User: The target is a bacterial OsmC family peroxiredoxin: MTTASIASIAYRVEIRNGRHELTADEPLNLGGGDTGPTPDELLEAALASCTAITLRMYANRKEWPVTEINVAVYLERKDDKTIFTRNIQIEGTIDEAQKERLLQIAKACPVSKTLSGSIDIKTQIV
The starting binder is a nanobody: QVQLVESGGGLVQAGGSLRLSCAASGRTDDIYAMGWFRQAPGKEREFVAVVYWSSGRTDYAHSVKGRFTISRDNAKNTVYLQMNSLKPEDTAVYYCAVIDYSPFQGRRIYWGQGTQVTVSS

Predicted structure:
Amino acid sequence: MTTASIASIAYRVEIRNGRHELTADEPLNLGGGDTGPTPDELLEAALASCTAITLRMYANRKEWPVTEINVAVYLERKDDKTIFTRNIQIEGTIDEAQKERLLQIAKACPVSKTLSGSIDIKTQIV
Amino acid sequence: QVQLVESGGGLVQAGGSLRLSCAASGRTDDIYAMGWFRQAPGKEREFVAVVYWSSGRTDYAHSVKGRFTISRDNAKNTVYLQMNSLKPEDTAVYYCAVIDYSPFQGRRIYWGQGTQVTVSS
Repeated sequence: MTTASIASIAYRVEIRNGRHELTADEPLNLGGGDTGPTPDELLEAALASCTAITLRMYANRKEWPVTEINVAVYLERKDDKTIFTRNIQIEGTIDEAQKERLLQIAKACPVSKTLSGSIDIKTQIV
Repeated sequence: QVQLVESGGGLVQAGGSLRLSCAASGRTDDIYAMGWFRQAPGKEREFVAVVYWSSGRTDYAHSVKGRFTISRDNAKNTVYLQMNSLKPEDTAVYYCAVIDYSPFQGRRIYWGQGTQVTVSS
């Protein structure tokens, strides 16, 4: 479970999950403190990290000699949808068929599936 | 509204250098970052480099680290991309981008029209 808390300081948010902490904020031009990533940057980080982890797990399971995985993700809002663009760079002694397989694995990472599917957000004030 | 004018593209031999420029005009008080992206035929637009406007911090795609340098001139609202040790795989249309944030609507990206860079072998 992840919790987020904001007090009177605009707009620093303390985020916790019981073992880990991070800060989110907004840019200076929106009156924020720029003391951490924006919520949109946290979305990008979630997809980028999930992609990198999933590829690393798969390459390890296959014993493929992948030495480094670099993932860049940016989002933009266009018309009535959100577009995530994901660029993956892989270092290692692997062939084109292995790269194509890793591309398919990346598309199937859990966060990719979540963001590509229908999402139901249930909300209440307690 | 933000308007972006790119310049500096062209044809260059492998191993050569080019310097791209992009000037932003219009509503420029709210710039969060400026950067460069590129798109080769049949491929998706890919991140190349970014400079965060307030801090001056930079970040680069792995494929261009050590060869490309992004810099800024805040007084001119201009971003530069110095491209050294160019390779044929750097051939693409290079797009300048301005990134800002709108209250309650979040991130926005404004794109230039692009400038062609062609690296011959």
Where do they meet?

Advisor: The structures here are predicted, and every outcome is computed from their interfaces rather than measured. Numbering runs sequentially along each chain, not by an antibody scheme.

The binder's framework lies against the target's strands, with binder F37 and W111 on target Y74, and binder H62 beside target N70, Q89 and E91. Binder Y32 in CDR1 and Y101 in CDR3 meet a target loop around P27. CDR3 also reaches an acidic helix carrying target D40, E41 and E44. This design is the initial reference, and any candidate that ranks better replaces it.

User: How does D30N+R107Q+I109L fare?

Advisor: In CDR1, D30 only grazes target N29. In CDR3, R107 forms salt bridges with target E41 and E44 and a backbone hydrogen bond to target D40, while I109 rests against target E76.

The candidate ranks better and becomes the reference. Q107 gives up the salt bridges but keeps the backbone bond and adds another to target R77. It also lies against target D40 and L75, hydrogen bonding to target E44 and the L75 backbone. L109 touches target Y74 as well as E76, and binder N30 stays peripheral. Elsewhere, binder Y101 moves its hydrogen bond from target T38 to E26, and binder Y32 settles against target E41. A closer CDR3 fit may explain the gain, but no single substitution can take the credit.

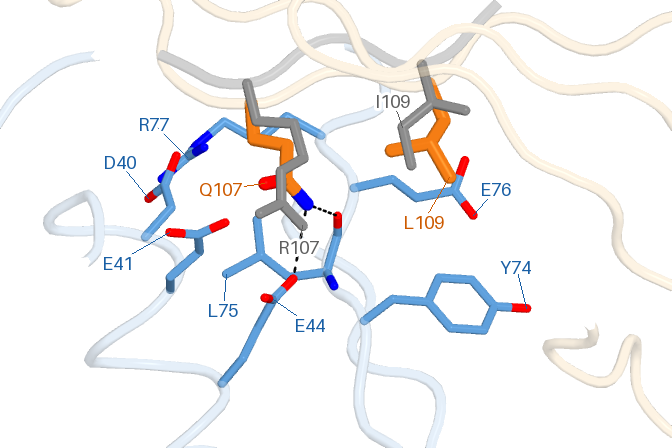
R107Q+I109L is shown with old side chains in gray, new ones in orange, and target D40, E41, E44, Y74, L75, E76 and R77 in blue. In every panel, a dashed line is a polar contact in that particular model; the description keeps to bonds found in a majority of the models.

User: What about Q107A?

Advisor: Q107 links target D40 and E44 in the helix to L75 and R77 in a strand. With alanine, the design ranks far worse. Only the backbone hydrogen bonds to target D40 and R77 survive, which suggests that the side chain's bridge between helix and strand matters greatly. Q107 stays.

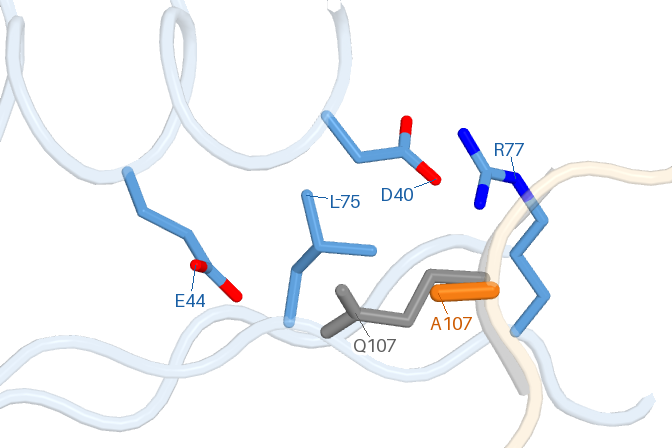
Q107A is shown with target D40, E44, L75 and R77.

User: What does P103I do?

Advisor: P103, in CDR3, makes only glancing contact with target E26 and L30. This substitution ranks better and is carried forward. Isoleucine nestles against target Y11, E26 and L30, although binder Q107 loses its packing against target L75. The larger, branched hydrophobic side chain probably covers loop surface that proline hardly reaches.

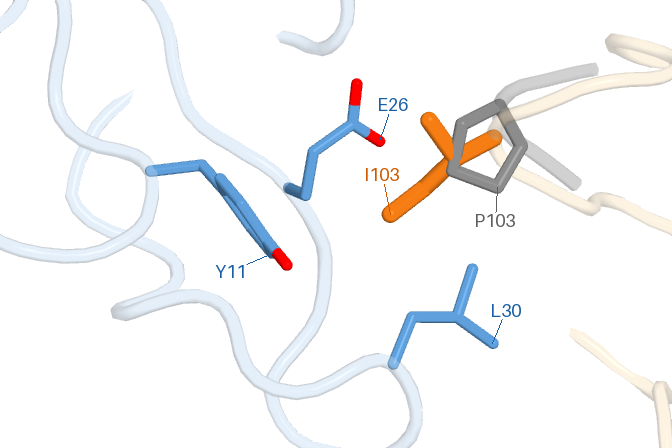
P103I appears beside target Y11, E26 and L30.

User: And I31V?

Advisor: I31, in CDR1, has no consistent contact with the target. The ranking is essentially unchanged, so the reference keeps isoleucine. Valine just brushes target N29, and trimming a side chain so little involved in the interface presumably costs little.

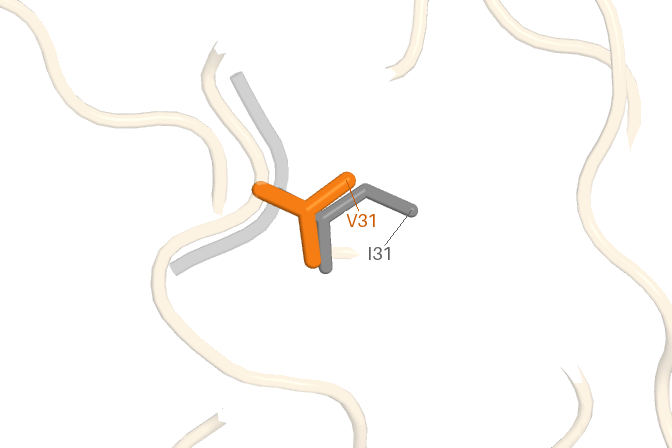
I31V is shown with no target residue close enough to draw.

User: How does Y101L compare?

Advisor: Y101 hydrogen bonds to target E26 and lies across target E26, P27, L30 and T38. Leucine ranks worse and is dropped. It retains target P27 and L30 but loses E26 and T38, and binder I103 also loses contact with target E26. Leucine seems to satisfy the nonpolar part of this patch while lacking the reach and polar tip for the rest.

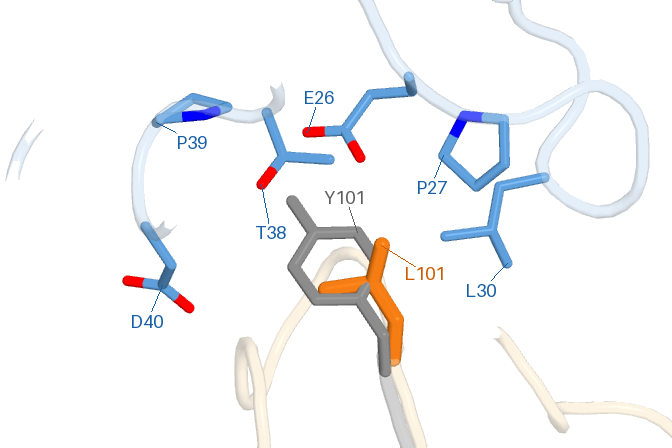
Y101L is shown among target E26, P27, L30, T38, P39 and D40.

User: What happens with Y32N?

Advisor: Y32 sits against target P27 and E41 and hydrogen bonds to E41. The candidate ranks worse, leaving the reference as it is. Asparagine only skims those residues. Binder D29 gains a backbone hydrogen bond to target N29, and binder Y101 gains contact with target D40, but these apparently do not compensate. Asparagine is probably too short to replace a ring that both covers the proline and reaches the glutamate.

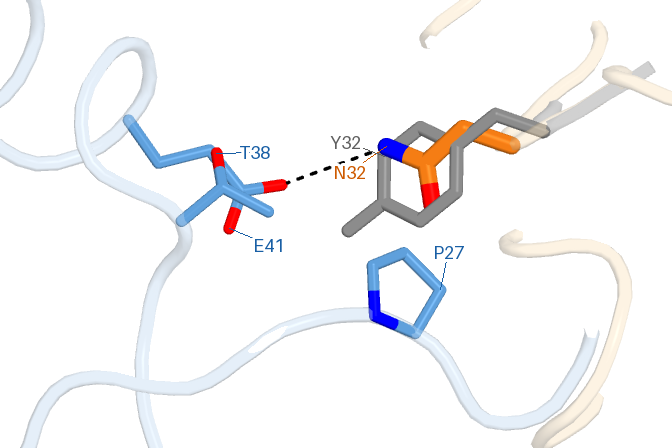
Y32N appears with target P27, T38 and E41.

User: How about Q107S?

Advisor: The Q107 side chain touches target D40 and hydrogen bonds to target E44 and the L75 backbone. Serine ranks far worse and is not kept. It preserves the backbone bonds and adds its own hydrogen bond to target D40, but the links to target E44 and L75 disappear. Binder E46 also loses contact with target N87. Together with alanine, this suggests that polarity alone is insufficient, and that the side chain must be long enough to span helix and strand.

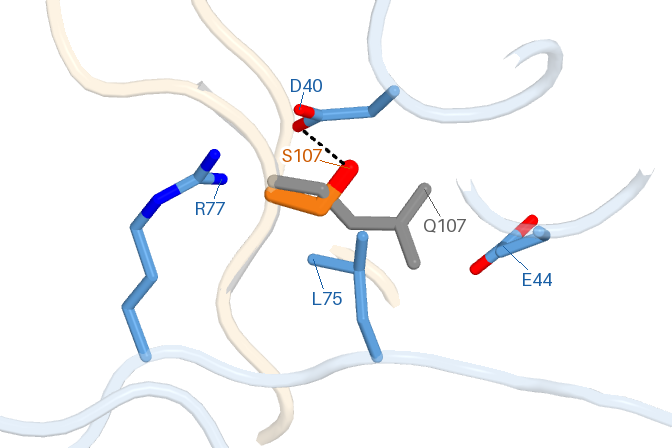
Q107S is drawn alongside target D40, E44, L75 and R77.

User: What comes of Y32A+S102F+L109Q?

Advisor: Y32 engages target P27 and E41, S102 in CDR3 lightly touches target L30, and L109 leans on target Y74 and E76. The combination ranks far worse, and the reference stands. The predictions cannot place this binder reliably, so there are no new contacts to interpret. Removing a ring, adding bulk or making a hydrophobic contact polar could each contribute, and this candidate cannot separate them.

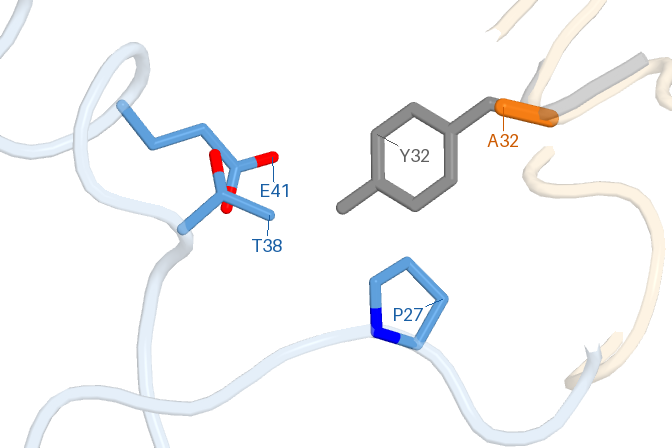
Y32A is shown near target P27, T38 and E41, with the variant laid onto the reference's pose.

User: Where does Y52D land?

Advisor: Y52, in CDR2, has only marginal contact with target E41. The design ranks far worse with aspartate, so tyrosine remains. D52 makes no stable target contact, while binder F47 gains contact with target Y74. These changes do not explain so large a drop. A negative charge near the acidic helix may be unfavorable, or tyrosine may support the binder's own loops.

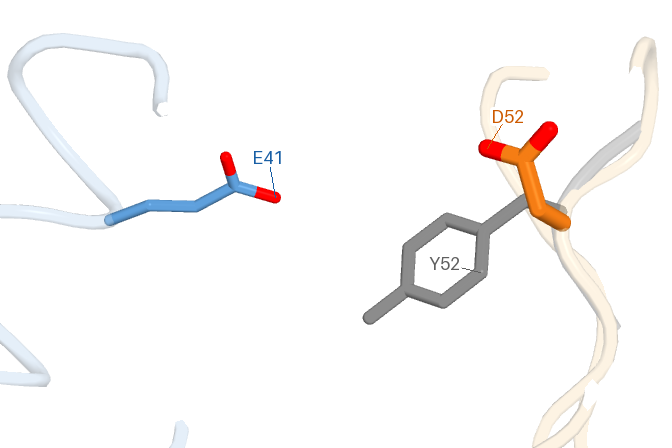
Y52D is shown with target E41.

User: And R108G?

Advisor: R108, in CDR3, lies along target R77 and hydrogen bonds to its backbone. This candidate ranks far worse and is set aside. No dependable bound arrangement emerges for it. Glycine removes the side chain and frees the backbone, so it might both cost the contact with target R77 and loosen the neighboring binder residues Q107 and L109.

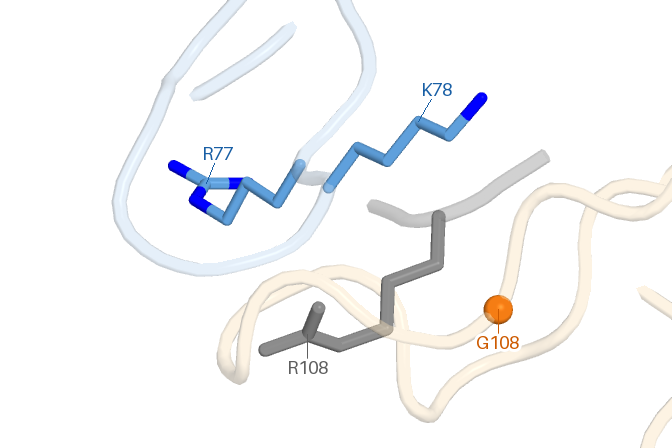
R108G appears near target R77 and K78, with the variant superimposed on the reference's pose.

User: What does Y101R change?

Advisor: Y101 covers target E26, P27, L30 and T38, with a hydrogen bond to E26. Arginine ranks better, making this the new reference. It keeps the contacts with target P27, L30 and T38 and forms salt bridges with target E26 and D40. Its long hydrocarbon stem likely stands in for the ring, while its positive tip suits the two carboxylates, something leucine cannot offer.

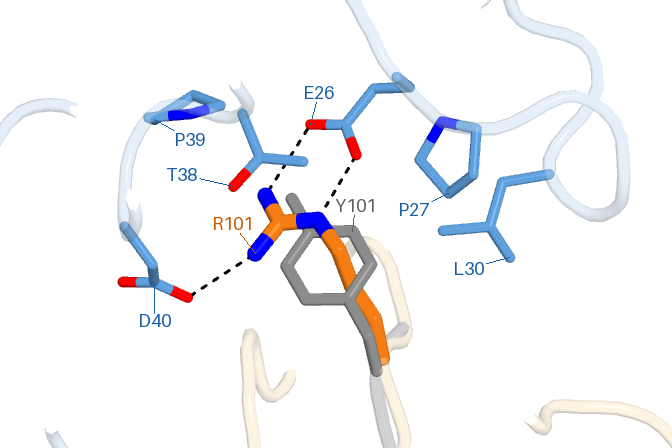
Y101R is drawn among target E26, P27, L30, T38, P39 and D40.

User: How does A33G do?

Advisor: A33, in CDR1, makes no lasting contact with the target. The candidate ranks about level with the reference, which keeps alanine. Glycine makes no lasting contact either, so the methyl group appears to matter little to the interface.

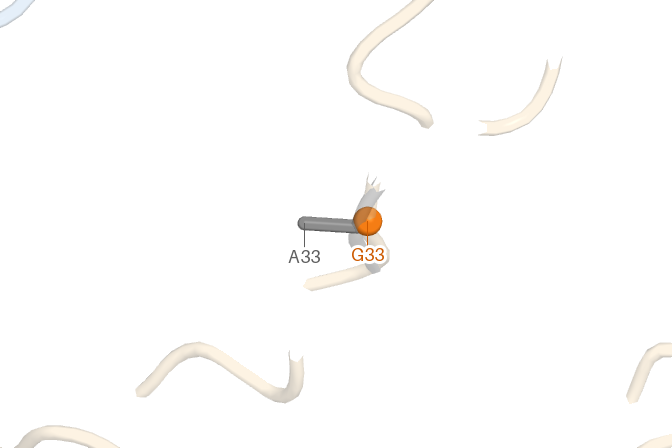
A33G is shown without target residues, as none is near enough to draw.

User: What about Y32H?

Advisor: Y32 still contacts target P27 and E41, hydrogen bonding to the latter. Histidine ranks about the same and is not adopted. It preserves the P27 contact and the E41 hydrogen bond. Binder I31 also gains a backbone hydrogen bond to target N29, and binder S54 meets target L28. Given the asparagine result, a ring with a hydrogen bond donor seems to be the useful feature, though the added contacts may help too.

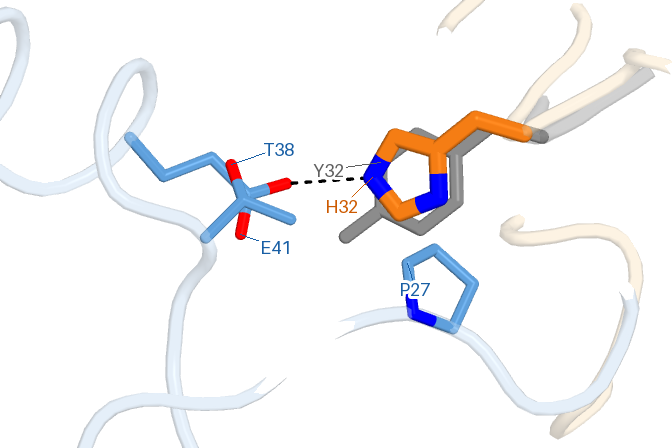
Y32H is shown beside target P27, T38 and E41.

User: What is the effect of R101P?

Advisor: R101 pairs with target E26 and D40 and rests on target P27, L30 and T38. Proline ranks worse, so arginine stays. Of those target contacts, only P27 and L30 remain. Binder Y32 also stops packing against target E41, although binder N30 now touches target N29 and makes a backbone hydrogen bond to it. As with leucine, the likely problem is a short nonpolar side chain that misses the polar partners, and proline may also constrain the loop.

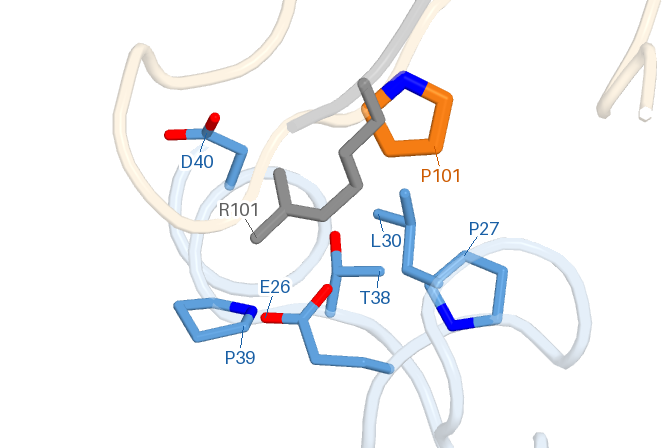
R101P appears with target E26, P27, L30, T38, P39 and D40.

User: How does L109Q fare on its own?

Advisor: L109 sits against target Y74 and E76. With glutamine there, the candidate ranks far worse and is not retained. Q109 touches the same residues, and binder F47 loses contact with target A72, so the contacts hardly account for the size of the drop. A polar amide may be costly to bury beside the ring of target Y74. This substitution could also explain much of the Y32A+S102F+L109Q result, without showing that the other two are harmless.

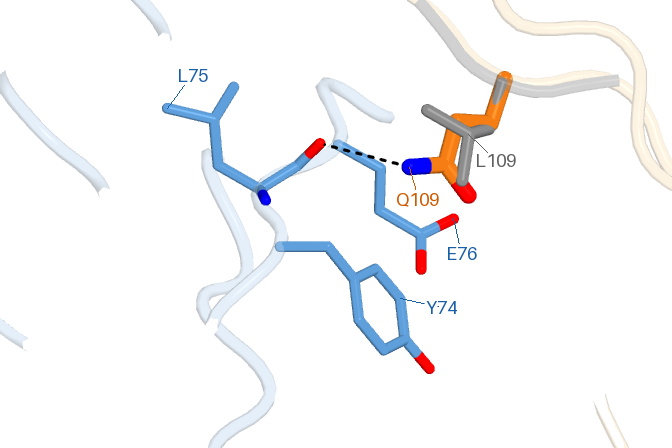
L109Q is shown with target Y74, L75 and E76.

User: Which design is best overall?

Advisor: It carries D30N+Y101R+P103I+R107Q+I109L, ranks far better than the start and has a confidently predicted interface. Its sequence is: QVQLVESGGGLVQAGGSLRLSCAASGRTDNIYAMGWFRQAPGKEREFVAVVYWSSGRTDYAHSVKGRFTISRDNAKNTVYLQMNSLKPEDTAVYYCAVIDRSIFQGQRLYWGQGTQVTVSS

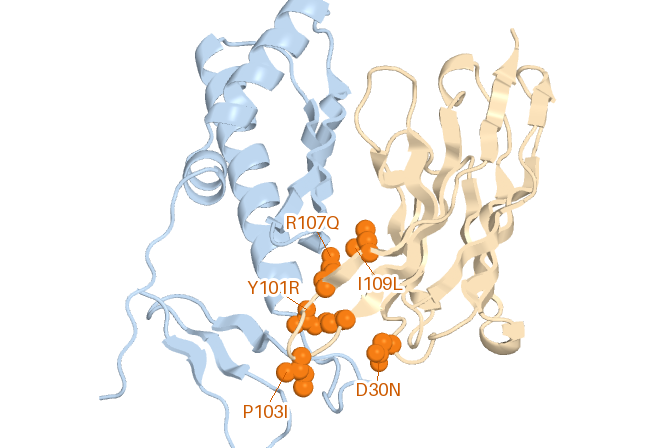
The whole final complex is shown with the target in pale blue, the binder in pale orange and the side chains that differ from the start as orange spheres.

User: What does this target want from a binder?

Advisor: The predictions favor a CDR3 that joins the target's loop, acidic helix and strand. At binder position 101 they favor a long side chain with a polar tip, best of those tried an arginine pairing with target E26 and D40. Position 107 suits glutamine, which reaches target E44 and the L75 backbone. Hydrophobic side chains suit 103, where isoleucine ends up against target Y11, and 109, where leucine meets target Y74 and E76. Binder R108 holds the backbone of target R77.

Outside CDR3, binder position 32 suits a hydrogen bonding ring, tyrosine or histidine, facing target P27 and E41. Binder framework residues F37, R45, E46, F47, H62 and W111 line the target's strands, though no substitution tests them. Small trims at binder positions 31 and 33 make little difference.

For predicted binding, the binder changes to avoid are short side chains at 32 or 107, purely nonpolar ones at 101, aspartate at 52, glycine at 108 and glutamine at 109.